Substitutions in a minibinder against a Streptomyces transcriptional regulator

The target is a transcriptional regulator from Streptomyces, possibly a single domain of it: MDGPLFATASRNGGLGQSAARTWRQLESHGAAGATVEELCASVGYQPSTILKHLKGLARFGMVEEREGRWRPTGKSQWEAASEHGLTEPA

The starting binder: SKEIRNAIAEIEEIIKDSKKEIRKLLKKLKSGGLSKKEIKKTIKKIINTIKSMIKQILHVLEDLLEALQQQLQ

A model of the two together, with the target as the first chain:
Amino acid sequence: MDGPLFATASRNGGLGQSAARTWRQLESHGAAGATVEELCASVGYQPSTILKHLKGLARFGMVEEREGRWRPTGKSQWEAASEHGLTEPA
Amino acid sequence: SKEIRNAIAEIEEIIKDSKKEIRKLLKKLKSGGLSKKEIKKTIKKIINTIKSMIKQILHVLEDLLEALQQQLQ
């Protein structure tokens, strides 16, 4: 199940639920990562949407981009959420 | 509920982004300066934008249903 980064809408500082599918597909590519085009093919979203999701993940430190290929950094979604205040009770 | 409000917010953003893209592509068609090849390509982009929007909305609703089902158990 997806954690608090994806459960929190982007207007509230999170990533939104649709980004979770992009993240899961990227994760499935392992350390090799994926291009925007590969993720478009597997997730079914348009390139601008995939890029928006990837830039959001990068803001939380969960992915990095090199020469058009995006890879997980190894940071967990819970670690990223904690660092950005998305796991704390009200 | 919080889950419903969050899903609605996500769907509203998906629609807003898609509407902006479709409006841009429709303006391009309206300009009258496109070749037949460019017209076909632009229409295809509109169709793909709609498909992407629908898929995103369906994924949000599927996740919402899953979350609500867990609350009822």

All structures and binding outcomes here were computed, not measured.

The first candidate combined S52M and H59W, and predicted binding fell sharply. Both positions lie on the binder's second helix. S52 had rested against target Y45 and Q46 and hydrogen-bonded to the Q46 backbone, while H59 had touched target R21 and hydrogen-bonded to Y45. The candidate could not be placed reliably on the target. Extra bulk and lost hydrogen bonds are plausible causes, though neither substitution was tested alone.

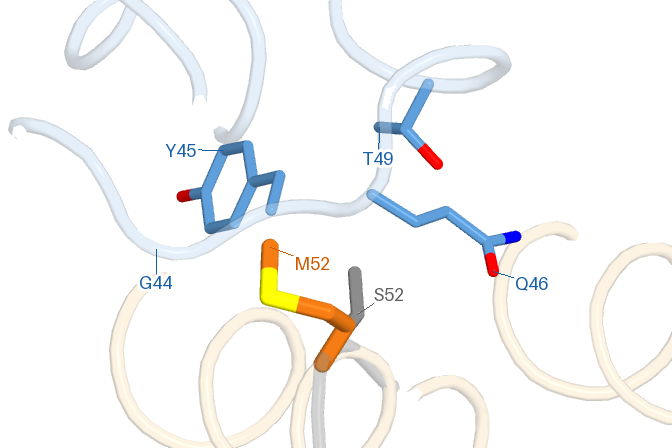
S52M, laid onto the parent's pose near target G44, Y45, Q46 and T49, with the old side chain gray, the new one orange and target residues blue. Only one of the repeated predictions is pictured each time, with dashes for its possible hydrogen bonds; the description keeps to bonds found in a majority of the models.

V60H, applied to the same parent sequence, yielded a much looser predicted binder. V60, on the second helix, had only grazed target Q17, yet histidine left no dependable binding geometry. There may be little room here for a larger, polar ring.

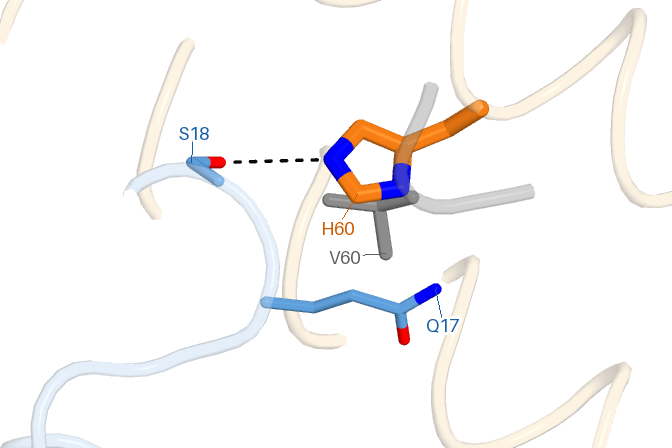
V60H with target Q17 and S18.

For K55V with H59E, the result was far poorer predicted binding. Binder K55 had lain along target G44 and Y45, and H59 had also engaged Y45. No convincing complex emerged. Valine lacks lysine's reach and glutamate lacks histidine's ring, so the pair may have stripped away much of the support around that tyrosine.

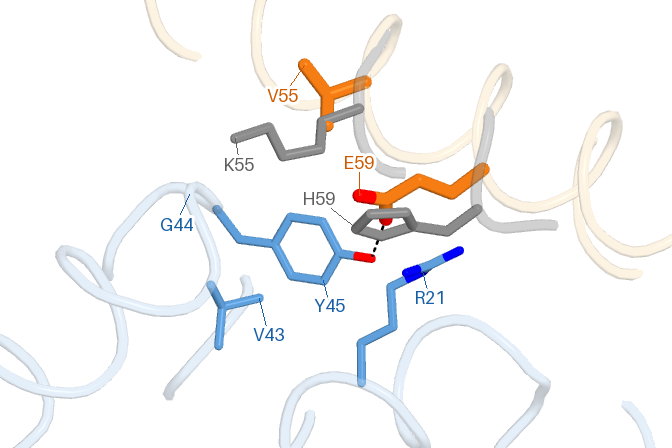
K55V and H59E with target R21, V43, G44 and Y45.

With E10Y and E12N on its first helix, the binder was predicted to bind less readily. E10 had sat against target G16 and hydrogen-bonded to the side chain and backbone of S18, while E12 formed a salt bridge with target R11. The new placement was uncertain, but losing either carboxylate could account for the decline.

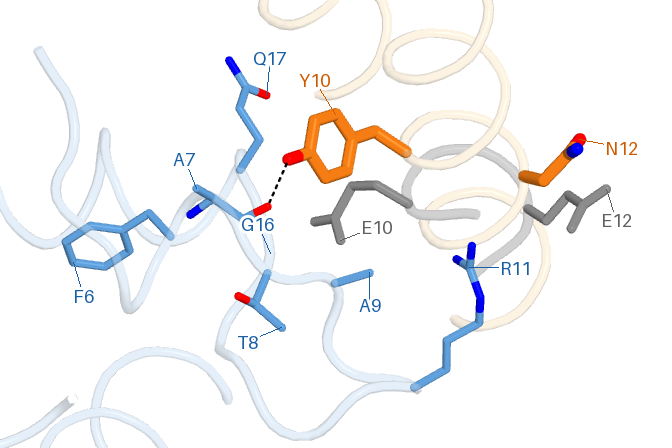
E10Y and E12N with target residues including A9, R11, G16 and Q17.

Next came D17A, whose predicted binding was weaker than the parent's. Binder D17, on the first helix, had formed a salt bridge with target K52, whereas alanine made no lasting contact. That charge pair therefore appears to contribute.

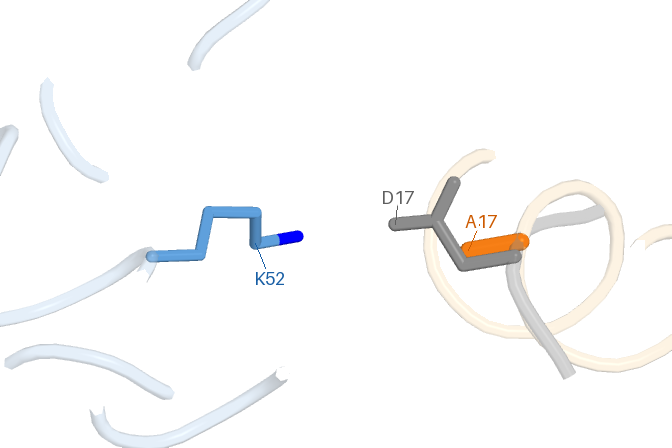
D17A with target K52.

For Q70F, predicted binding moved in neither direction. Q70, near the end of the second helix, had just brushed target M1, and phenylalanine found no stable partner. The parent sequence was kept.

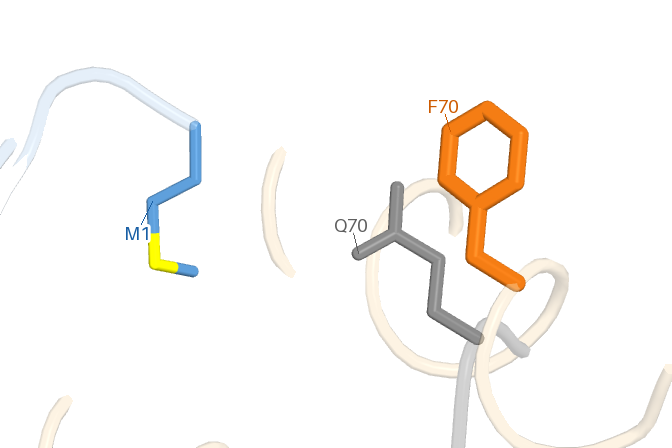
Q70F with target M1.

D63A yielded a much tighter predicted binder. On the second helix, D63 had formed a salt bridge with target R21 but also sat close to the like-charged target D2. Alanine gave up both interactions and settled against target Q17. Relief from repulsion, together with the new packing, probably outweighed the lost bridge. This became the parent sequence.

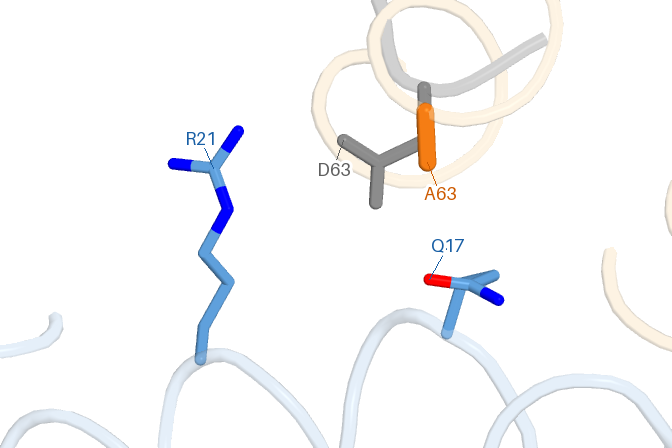
D63A with target Q17 and R21.

The verdict on E10I with E62R was much poorer predicted binding. In this parent, E10 nestled against target G16 and Q17, hydrogen-bonding to the Q17 and S18 backbone and the S18 side chain. Binder E62, on the second helix, paired with target R21. The candidate had no trustworthy placement. Isoleucine's side chain cannot accept hydrogen bonds, and arginine could repel R21, so either might be responsible.

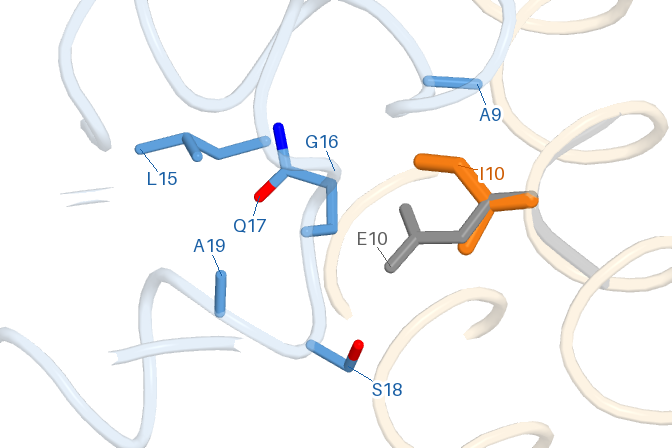
E10I, laid onto the parent's pose, with target residues including G16, Q17 and S18.

Carrying N6W and K55W, the binder was expected to bind less readily. N6, on the first helix, had hydrogen-bonded to the backbone of target A7, and tryptophan instead leaned on A7 and T8. W55 kept contact with target Y45 but lost G44, and a hydrogen bond from binder H59 to target R21 also disappeared. The large rings apparently did not repay what the pair cost.

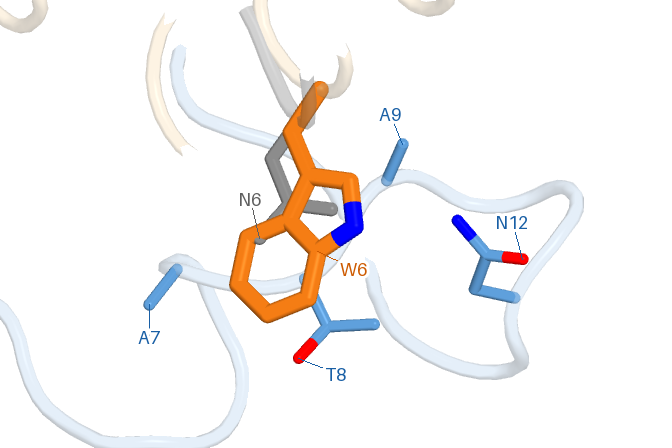
N6W with target A7, T8, A9 and N12.

N6R was assessed on its own, and its predicted binding was weaker than the parent's. Arginine scarcely reached target A7, losing the backbone hydrogen bond, and the salt bridge between binder E12 and target R11 went too. As with tryptophan, a large side chain seemed a poor replacement for a compact amide against this loop.

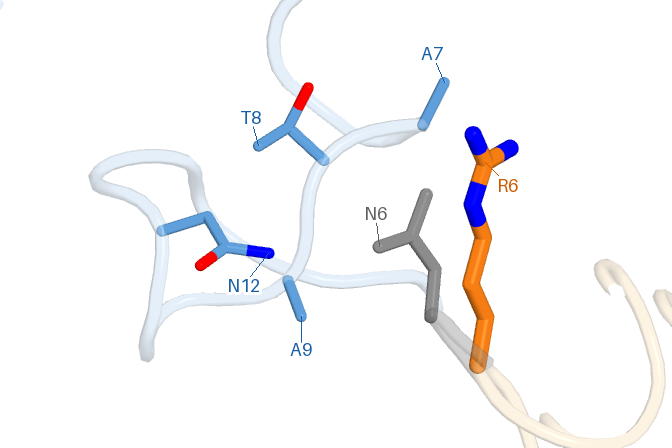
N6R with target A7, T8, A9 and N12.

With E62P and L65V, predicted binding went strongly upward. Proline gave up the salt bridge to target R21, and position 65 had no steady target contact before or after. Over on the first helix, binder N6 moved its hydrogen bond from the backbone of target A7 to that of A9 and gained packing against T8 and A9. Proline tends to disturb helices, so the binder may have reseated itself, but the local contacts do not explain the gain, and neither substitution can be credited alone. Both joined D63A in the parent sequence.

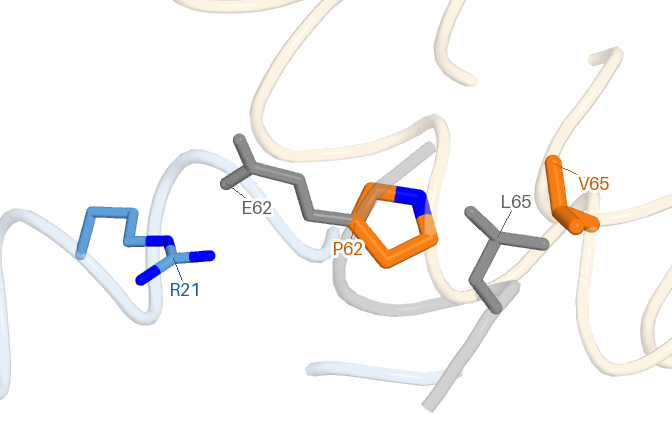
E62P and L65V with target R21.

E10D with K45N produced a much looser predicted binder. D10 touched target A9 and G16 and kept the hydrogen bond to the Q17 backbone, but lost the packing on Q17 and the hydrogen bonds to S18. Binder K45, on the second helix, had made no steady contact, and asparagine only skimmed target Q46.

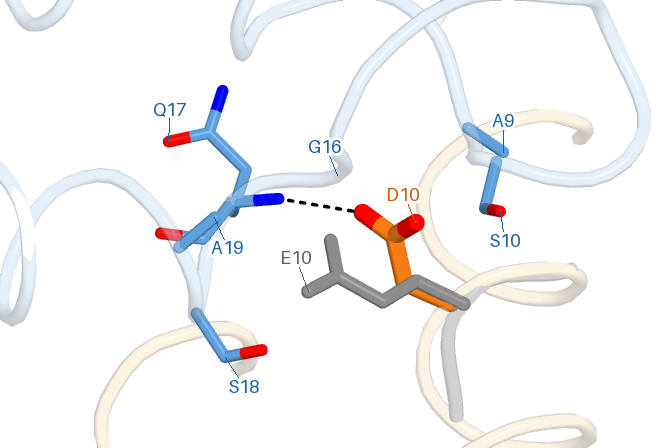
E10D with target A9, S10, G16, Q17, S18 and A19.

E10D alone came out with poorer predicted binding. Aspartate again failed to hydrogen-bond to target S18. Binder Q56 picked up a bond to that serine but lost its packing on target T49, and binder A63 left target Q17. Since aspartate keeps the charge and is one methylene shorter, reach appears to matter here. The steeper fall in the previous candidate suggests K45N added a cost of its own.

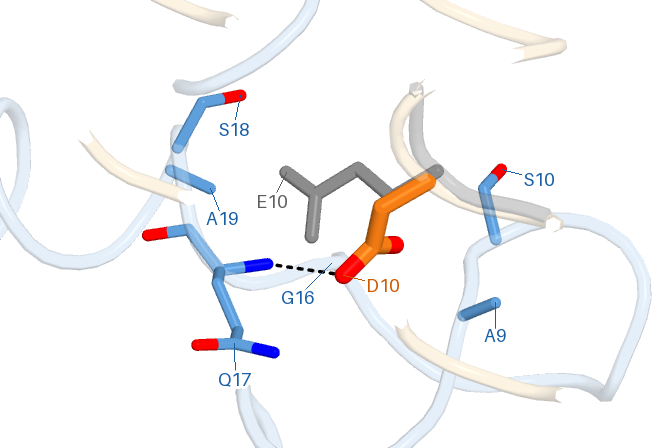
E10D with target residues including G16, Q17 and S18.

Given E10D and K30A, the binder was predicted to engage the target less readily. D10 behaved as before, and the packing of Q56 on target T49 and of A63 on target Q17 was again lost. Position 30, on the first helix, had no steady target contact as lysine or alanine, so E10D probably explains the result.

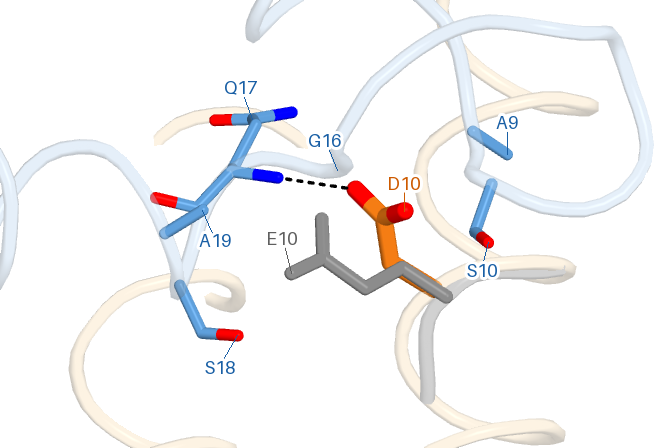
E10D with target residues including A9, G16, Q17 and S18.

The K16E candidate had predicted binding on par with the parent's. Neither residue at this first-helix position engaged the target steadily, which likely explains why reversing the charge mattered so little. It was not carried forward.

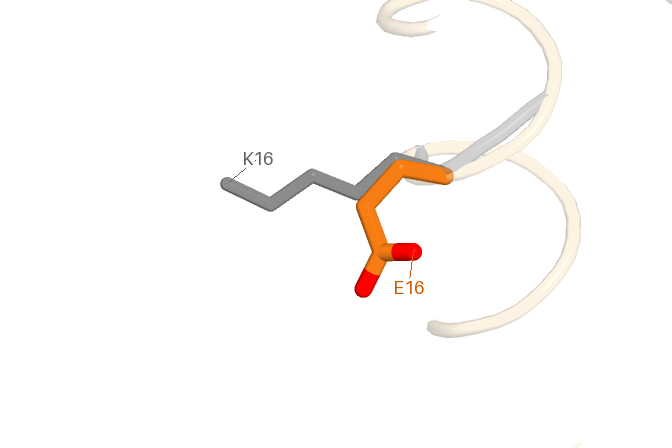
K16E, with no target residue close enough to draw.

For K45N with A67Q, both on the second helix, predicted binding went steeply downward. N45 only brushed target Q46, and position 67 made no steady contact either way. Yet packing was lost elsewhere: binder N6 on target A9, binder T49 on target Q46, and binder A63 on target Q17. Asparagine's low helix propensity could have shifted the helix, although A67Q may share the blame.

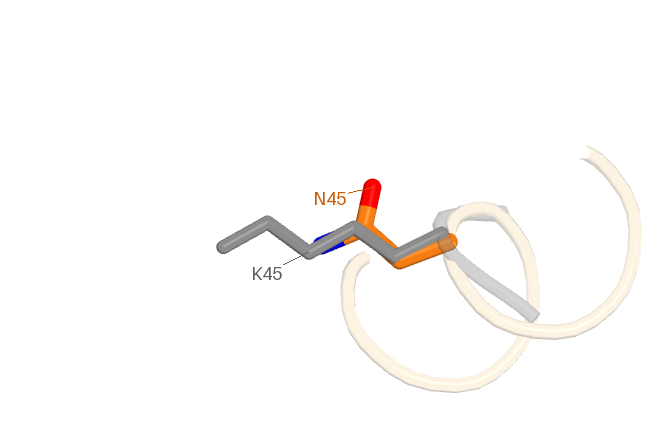
K45N, with no target residue close enough to draw.

K55M with Q56I yielded a much looser predicted binder. Methionine stayed on target Y45 but lost G44. Q56 had lain against target S18, Y45 and T49 and hydrogen-bonded to that threonine, whereas isoleucine kept only the S18 and Y45 contacts. Binder T49 also lost its packing on target Q46, as did A63 on target Q17. This patch seems to need long side chains with polar tips, though the two effects cannot be separated.

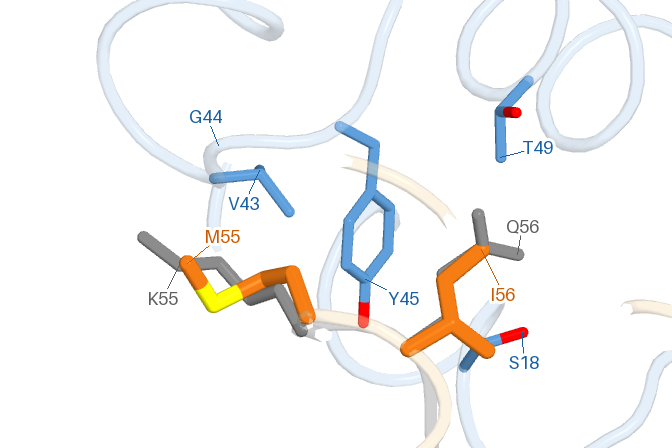
K55M and Q56I with target S18, V43, G44, Y45 and T49.

The best design carried D63A, E62P and L65V. It had a confidently modelled interface and was predicted to bind far better than the start: SKEIRNAIAEIEEIIKDSKKEIRKLLKKLKSGGLSKKEIKKTIKKIINTIKSMIKQILHVLPALVEALQQQLQ

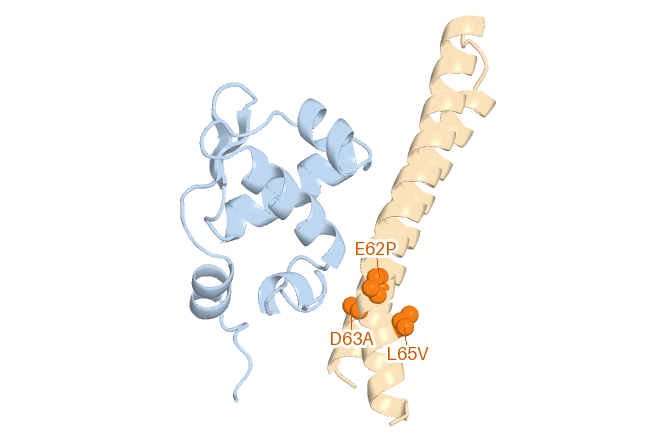
The final complex, with the target pale blue, the binder pale orange and the side chains that differ from the start as orange spheres.

On the binder's first helix, the predictions favor a compact amide at position 6, hydrogen-bonding to target A9 and N12, and a full-length glutamate at 10 reaching the target's G16 to S18 stretch. They also favor the acidic E12 and D17 opposite target R11 and K52, with the clearer evidence for D17.

On the second helix, they favor keeping polar T49 and S52 against target Q46, and K55, Q56 and H59 around target Y45, although the substitutions tried among these all came in pairs. Position 63 did better with a small, neutral side chain against target Q17, and P62 with V65 is supported only as a pair.

The predictions argue against large residues at binder position 6, a shorter or nonpolar side chain at 10, histidine at 60, an acid at 63 near target D2, and probably asparagine at 45. Salt bridges to target R21 appeared dispensable, and none of the candidates that introduced a large hydrophobic residue improved predicted binding.